Target, acyl carrier protein from Actinomycetes: MSAASGRPLDRREFADLVRDEIGIDVTEAELDLPFDALTGWDSVHLLSLLVLLEKETGRPLSLPDFLDAGSLAAVHETATR

Starting nanobody, numbered sequentially along the chain: EVQLLESGGGEVQPGGSLRLSCAASGFTVSDSSLSWYRQAPGKQREWVSTILSDGEAHYAESVKGRFTISRDNAKNTLYLQMSSLRAEDTAVYYCAKRNDRSGGPFGGGSYYWGQGTLVTVKP

Backbone model:
Amino acid sequence: MSAASGRPLDRREFADLVRDEIGIDVTEAELDLPFDALTGWDSVHLLSLLVLLEKETGRPLSLPDFLDAGSLAAVHETATR
Amino acid sequence: EVQLLESGGGEVQPGGSLRLSCAASGFTVSDSSLSWYRQAPGKQREWVSTILSDGEAHYAESVKGRFTISRDNAKNTLYLQMSSLRAEDTAVYYCAKRNDRSGGPFGGGSYYWGQGTLVTVKP
Repeated sequence: MSAASGRPLDRREFADLVRDEIGIDVTEAELDLPFDALTGWDSVHLLSLLVLLEKETGRPLSLPDFLDAGSLAAVHETATR
Repeated sequence: EVQLLESGGGEVQPGGSLRLSCAASGFTVSDSSLSWYRQAPGKQREWVSTILSDGEAHYAESVKGRFTISRDNAKNTLYLQMSSLRAEDTAVYYCAKRNDRSGGPFGGGSYYWGQGTLVTVKP
């Protein structure tokens, strides 16, 4: 399902997306945890999340742009700025 | 500009305690998520603990129950209270703040880091 056209995905919506579509249970505040602190997080989840974010934002996303992201918050900021 | 200055490291016997401090400037500690990491010689930097902006504390399994992260908003300072120290806790300890420019034009530093403070647990 795509986000509404032309409107950026906010942090709360992003946290909901991760929980509902990726299956990693996080609150909006927990987006700032390092990936090492996320129970169940696997590097394969990043690929799935990027595919989903391309659909939601309508923009191509490139994996190298996210390799230095230390948290889901950093992924969100990179994808939506 | 963001600066992080760690202190409080030293030598301690097994079972002992230390409190590490991280004096912050350039931002307000209560508005940020702040972390402690550590790096033993020849090993990769390892996450230890995070305090979120809402005050929730999270810990690596290896330190849970022995370490307590906290902050003093009046002093703009992050703390790590370490107790029941073991030889495997020997490392340089760093405080860290997430760098919001992940993936920027200069490459990705995901965190601002302090200089570190050495903790040595002697046998």

All structures and binding outcomes here come from computed models of the complex, not from measurements.

## Mutant 1: Leu52 and Gly108

Is L52I/G108N predicted to help, hurt or be neutral? It is predicted to hurt, so the starting design remains the parent. The binder's Leu52, in CDR2, rests against target Ala29, Glu30, Asp32 and Leu33, while Gly108, in CDR3, only grazes target Asp68. The mutant cannot be placed reliably on the target. Isoleucine branches closer to the backbone than leucine and may fit this patch less well, but either swap could be responsible.

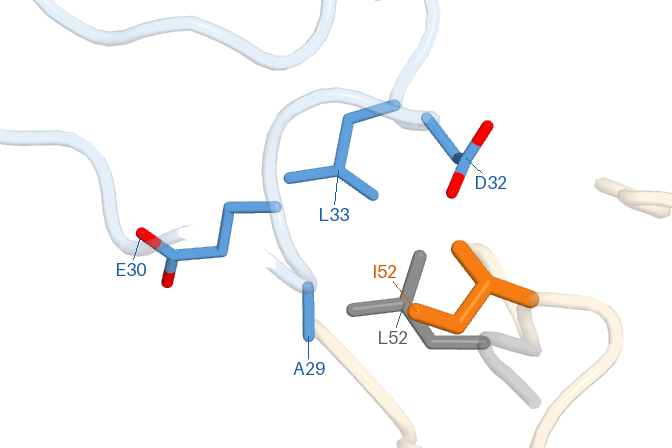
L52I, with the old side chain in gray, the new one in orange, and target Ala29, Glu30, Asp32 and Leu33 in blue. Here and below, any dashes link polar atoms that lie close in one sampled model; the text goes by what most predictions agree on, which may be fewer bonds.

## Mutant 2: Arg98

With R98Q, is binding tightened or loosened? Tightened, going by the prediction, and this mutant becomes the parent. In CDR3, Arg98 forms salt bridges with target Asp32 and Glu77 but also sits near the positive charge of target Arg11. Gln98 instead hydrogen-bonds to the target's Asp32 backbone and to Ser71.

A neutral amide may suit this mix of charges better. The trade apparently outweighs losing both the salt bridges and a backbone hydrogen bond from binder Ser102 to target Arg81.

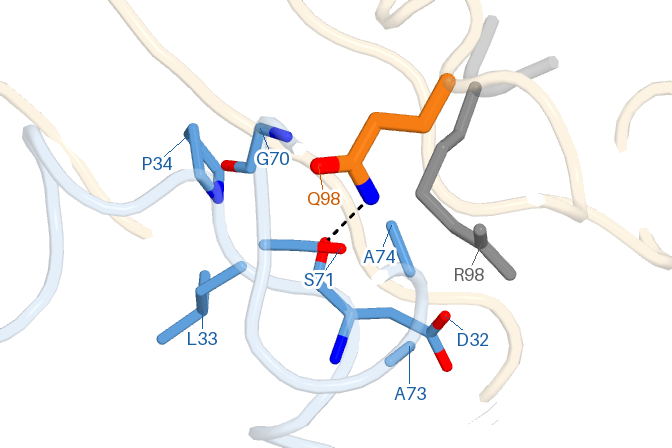
R98Q among target residues including Asp32, Ser71, Ala73 and Ala74.

## Mutant 3: Leu52 and Ser102

What does L52H/S102A do to binding? It greatly weakens predicted binding. The binder's Ser102, in CDR3, has no stable contact in this parent, whereas Leu52 covers target Ala29, Glu30, Asp32 and Leu33. No dependable pose emerges for the mutant. Replacing a packed leucine with a polar ring is the likelier cause, though the pairing leaves that unproven.

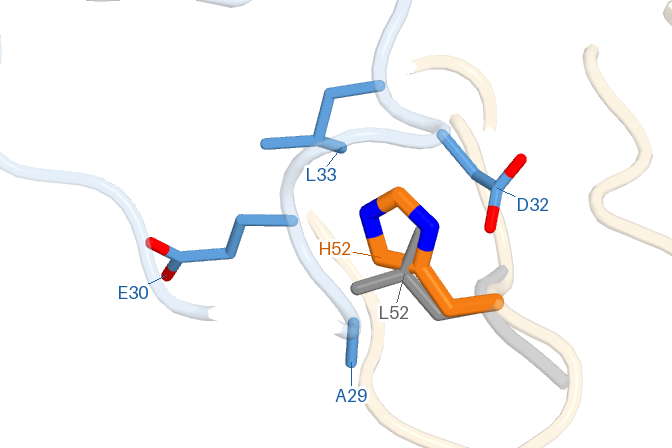
L52H laid onto the parent's pose, beside target Ala29, Glu30, Asp32 and Leu33.

## Mutant 4: Ser32 and Gly104

What's the likely effect of S32D/G104S? A loss in modelled binding. Binder position 32, in CDR1, makes no lasting contact as serine or aspartate. In CDR3, Gly104 brushes target Asp68, while Ser104 brushes target Leu67 in a shifted pose. These faint contacts do not explain the loss.

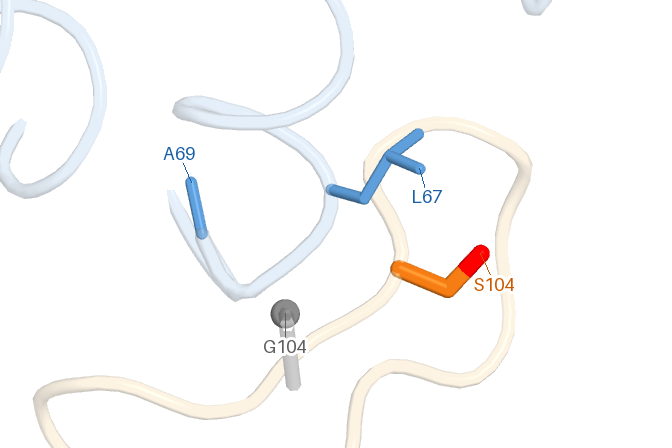
G104S near target Leu67 and Ala69, with the parent laid onto the new pose.

## Mutant 5: Pro105

Will the target be bound less tightly after P105S? No, about equally tightly in the prediction, and the parent is kept. In CDR3, Pro105 has no consistent partner, and Ser105 only skims target Asp65 and Asp68. Such marginal contact seems to add little.

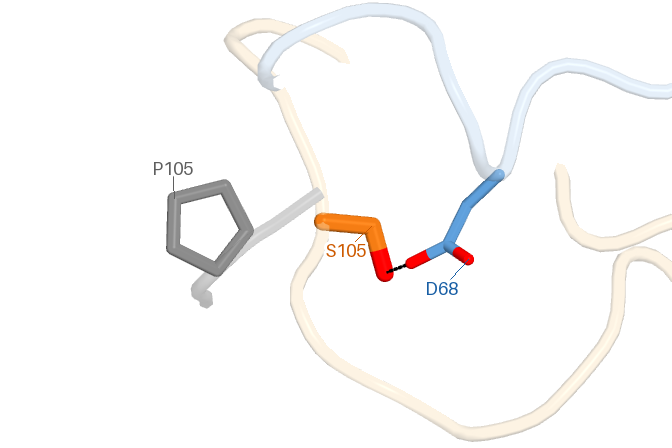
P105S near target Asp68, with the parent laid onto the new pose.

## Mutant 6: His58 and Gly103

Does H58V/G103R help, hurt or make no difference? It hurts predicted binding. In CDR2, His58 leans on target Leu33, as does Val58. Position 103, in CDR3, finds no steady partner as glycine or arginine. The pose moves, but the contacts reveal neither the cause of the loss nor which swap matters.

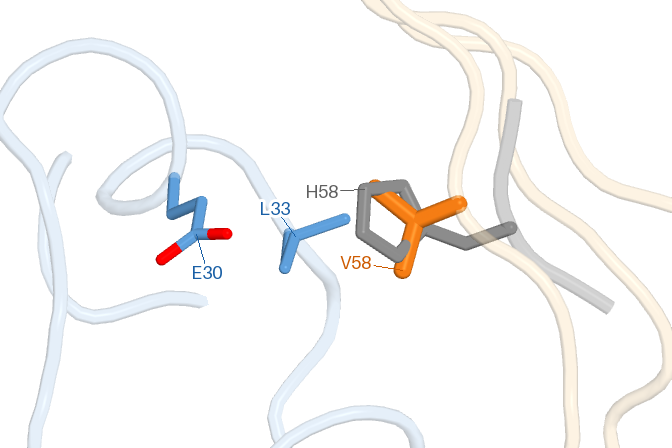
H58V beside target Glu30 and Leu33.

## Mutant 7: Ser33

With S33G, is binding tightened or loosened? Loosened, by the look of the model. The binder's Ser33, in CDR1, sits against target Asp32, and glycine gives up that contact. Even this small side chain appears to fill useful space, and glycine may also make the loop more flexible.

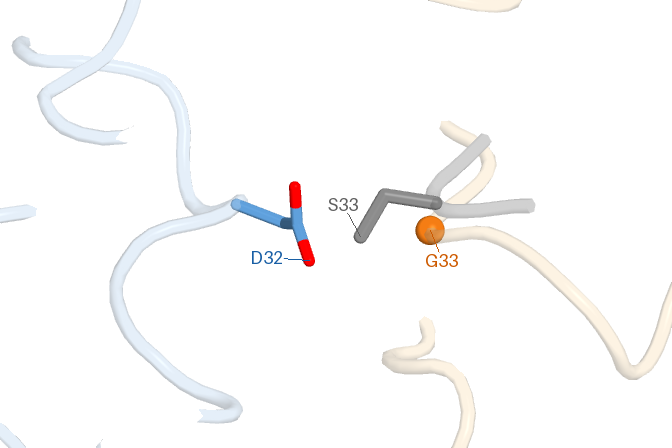
S33G beside target Asp32.

## Mutant 8: Thr50

What does T50V do to binding? It is predicted to weaken binding sharply. In CDR2, Thr50 nestles against target Leu33 and Pro34, while the mutant has no trustworthy placement. Valine is nearly the same shape as threonine, with a methyl in place of the hydroxyl. That suggests the hydroxyl matters, although the contacts show no hydrogen bond from it to the target.

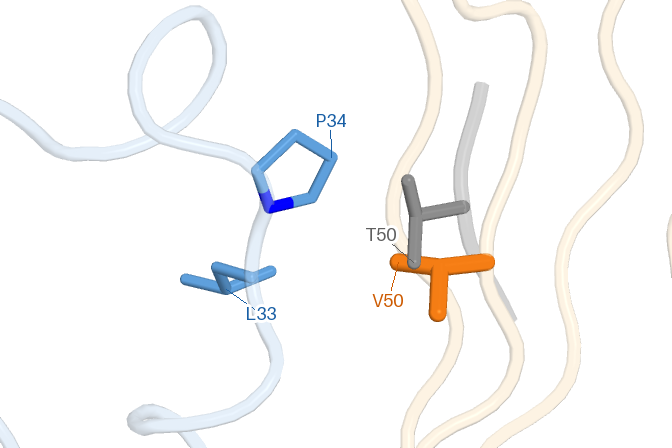
T50V beside target Leu33 and Pro34.

## Mutant 9: Ser33 and Asp54

What's the likely effect of S33D/D54F? A large loss in computed binding. The parent's Ser33 meets target Asp32, and its Asp54, in CDR2, just reaches target Ala29. How the mutant would dock is uncertain. An aspartate next to target Asp32 could be repelled, but the bulky phenylalanine may contribute too.

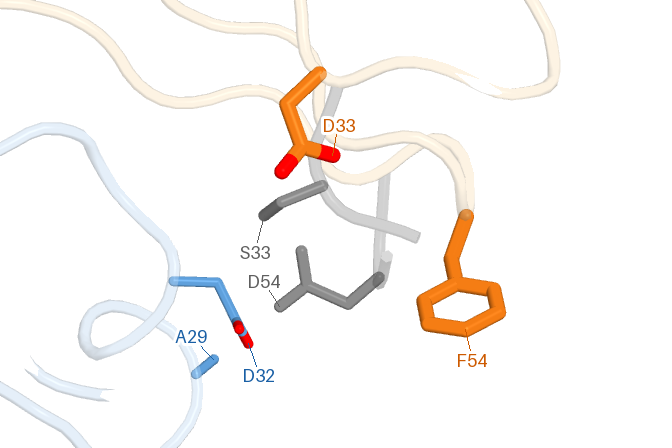
S33D/D54F with target Ala29 and Asp32.

## Mutant 10: Thr50

Will the target be bound less tightly after T50I? Yes, less tightly, the model predicts. The fit of binder Thr50 against target Leu33 and Pro34 again gives way to an unreliable pose. Isoleucine is larger than valine yet costs less, so bulk alone is a poor explanation. Both lack threonine's hydroxyl, which may be the shared problem.

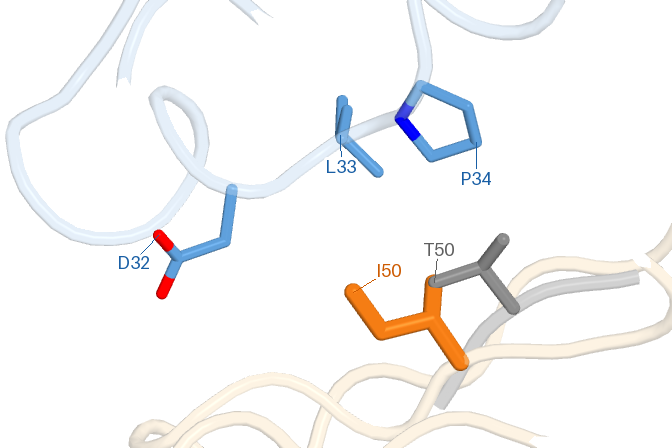
T50I beside target Asp32, Leu33 and Pro34.

## Mutant 11: Ser33

Is S33Y helpful, harmful or neutral? Very harmful to predicted binding. Where the binder's Ser33 tucks against target Asp32, tyrosine brings a large ring, and the mutant settles into no convincing pose. There is probably too little room for it.

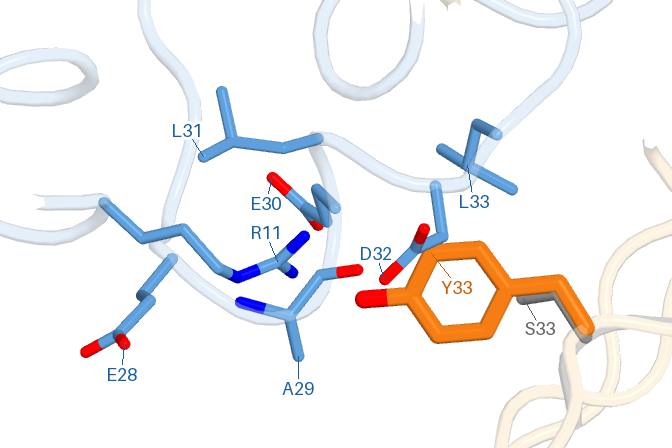
S33Y laid onto the parent's pose, with target Arg11 and Glu28 through Leu33.

## Mutant 12: Asp100

With D100Y, is binding tightened or loosened? Tightened, according to the model, so the parent now carries R98Q/D100Y. In CDR3, Asp100 makes only glancing contact with target Glu77, another acid. Tyr100, in a shifted pose, lies against target Ala73, Ala74 and Glu77 and hydrogen-bonds to target Asp32.

The small alanines plausibly leave a shallow helical surface for the ring to cover, while the hydroxyl offers a polar link. Removing a negative charge from acidic surroundings may also help.

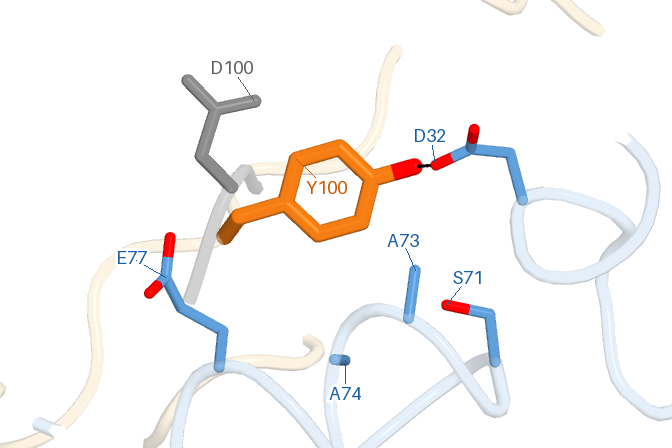
D100Y with target Asp32, Ser71, Ala73, Ala74 and Glu77.

## Mutant 13: Ser33 in the new parent

What does S33Y do to binding with Tyr100 in place? It again weakens predicted binding severely. The binder's Ser33 still abuts target Asp32, and the tyrosine mutant still cannot be positioned with confidence. The parent's shifted pose apparently opens no room for a ring.

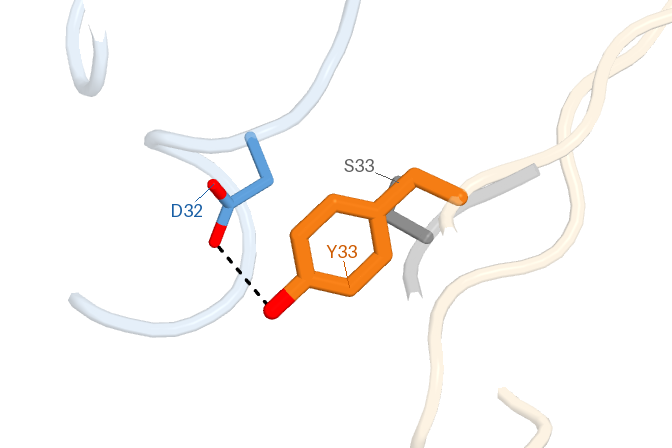
S33Y beside target Asp32.

## Mutant 14: Tyr100

What's the likely effect of Y100W? A steep drop in predicted binding. The binder's Trp100 keeps the packing against target Ala73, Ala74 and Glu77 but loses tyrosine's hydrogen bond to target Asp32. Binder Gln98 also loses its bond to that residue's backbone. Aromatic packing alone thus seems insufficient: tryptophan lacks the hydroxyl, and its larger ring may disturb the neighboring glutamine.

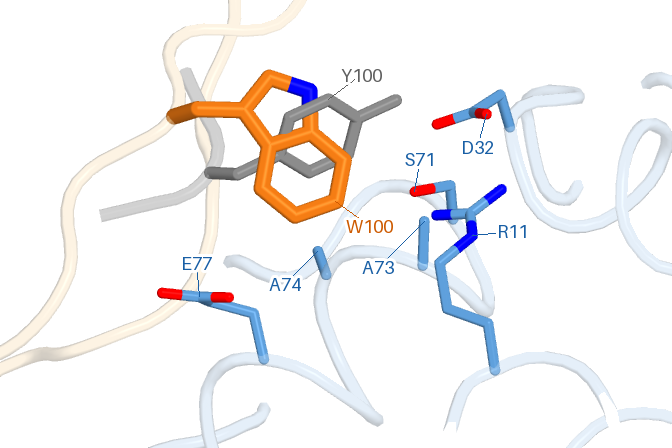
Y100W among target residues including Asp32, Ala73, Ala74 and Glu77.

## Mutant 15: Thr50 and Leu52

Will the target be bound less tightly after T50L/L52M? Yes, far less tightly, by prediction. Together, the binder's Thr50 and Leu52 cover target Ala29, Glu30, Asp32, Leu33 and Pro34. With both replaced, no reliable arrangement is found. The result fits a preference for threonine at position 50, but the effect of the flexible methionine cannot be separated out.

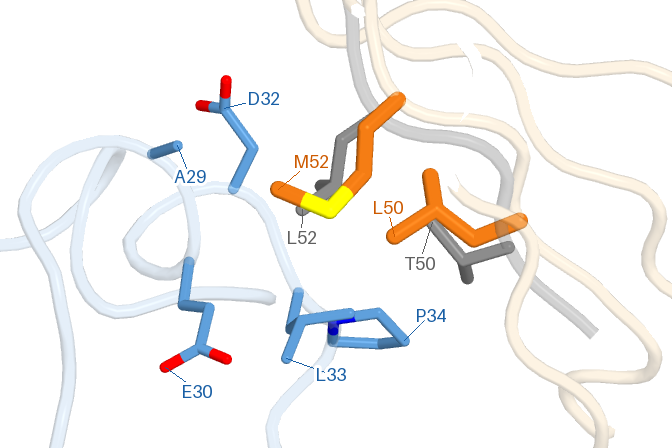
T50L/L52M with target Ala29, Glu30, Asp32, Leu33 and Pro34.

## Mutant 16: Glu56 and Ser110

Does E56S/S110R help, hurt or change nothing? It helps predicted binding, and both swaps are kept. In CDR2, Glu56 lies near the like charge of target Glu30, whereas Ser56 has no regular contact. In CDR3, Ser110 hardly meets target Asp68, but Arg110 hydrogen-bonds to the backbone of target Leu67 and Asp68 and lies along Asp68, Ala69 and Gly70.

One swap plausibly relieves repulsion, while the other supplies a long donor suited to backbone carbonyls. Neither is tested alone, so their shares of the gain are unknown.

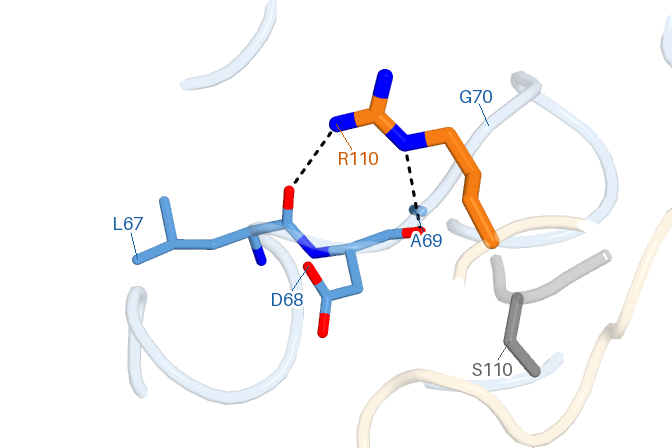
S110R with target Leu67, Asp68, Ala69 and Gly70.

## The resulting design

The best design carries E56S/R98Q/D100Y/S110R. Its predicted binding is far better than that of the starting nanobody, and its interface is modelled with moderate confidence.

Final sequence: EVQLLESGGGEVQPGGSLRLSCAASGFTVSDSSLSWYRQAPGKQREWVSTILSDGSAHYAESVKGRFTISRDNAKNTLYLQMSSLRAEDTAVYYCAKQNYRSGGPFGGGRYYWGQGTLVTVKP

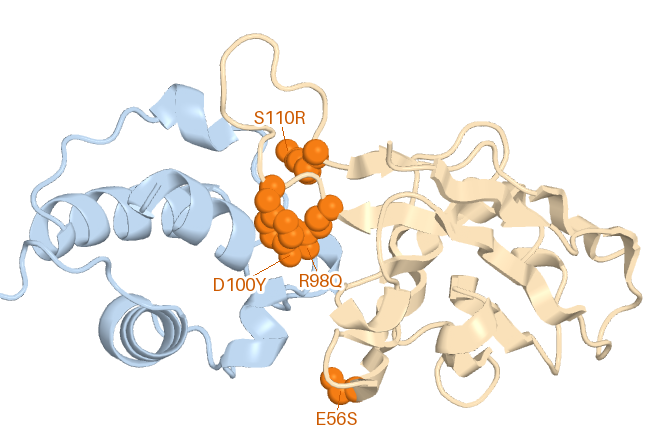
The whole final complex, with the target in pale blue, the binder in pale orange and the E56S/R98Q/D100Y/S110R side chains as orange spheres.

## What this target wants

The predictions favor a binder that surrounds target Asp32 with neutral hydrogen-bonding groups. The binder's Ser33 and Gln98 bond to its backbone, with Gln98 also reaching target Ser71. Binder Tyr100 bonds to the same aspartate while covering target Ala73 and Ala74.

They also favor keeping the binder's Thr50 and Leu52, which, with His58, pack around target Leu33. In the framework, Trp47 rests on target Asp36 and Ala37, and Tyr37 hydrogen-bonds to that Asp36, though neither position is varied. Along target Leu67 to Gly70, the favored design bonds to the backbone through its Ser102, Arg110 and Tyr111, with the long arginine arriving together with a neutral serine at binder position 56.

In the binder, the predictions disfavor glycine or a bulky ring at 33, purely hydrophobic replacements for Thr50, and tryptophan at 100. More tentatively, they argue against replacing Leu52 or placing like charges next to target Arg11 and Glu30.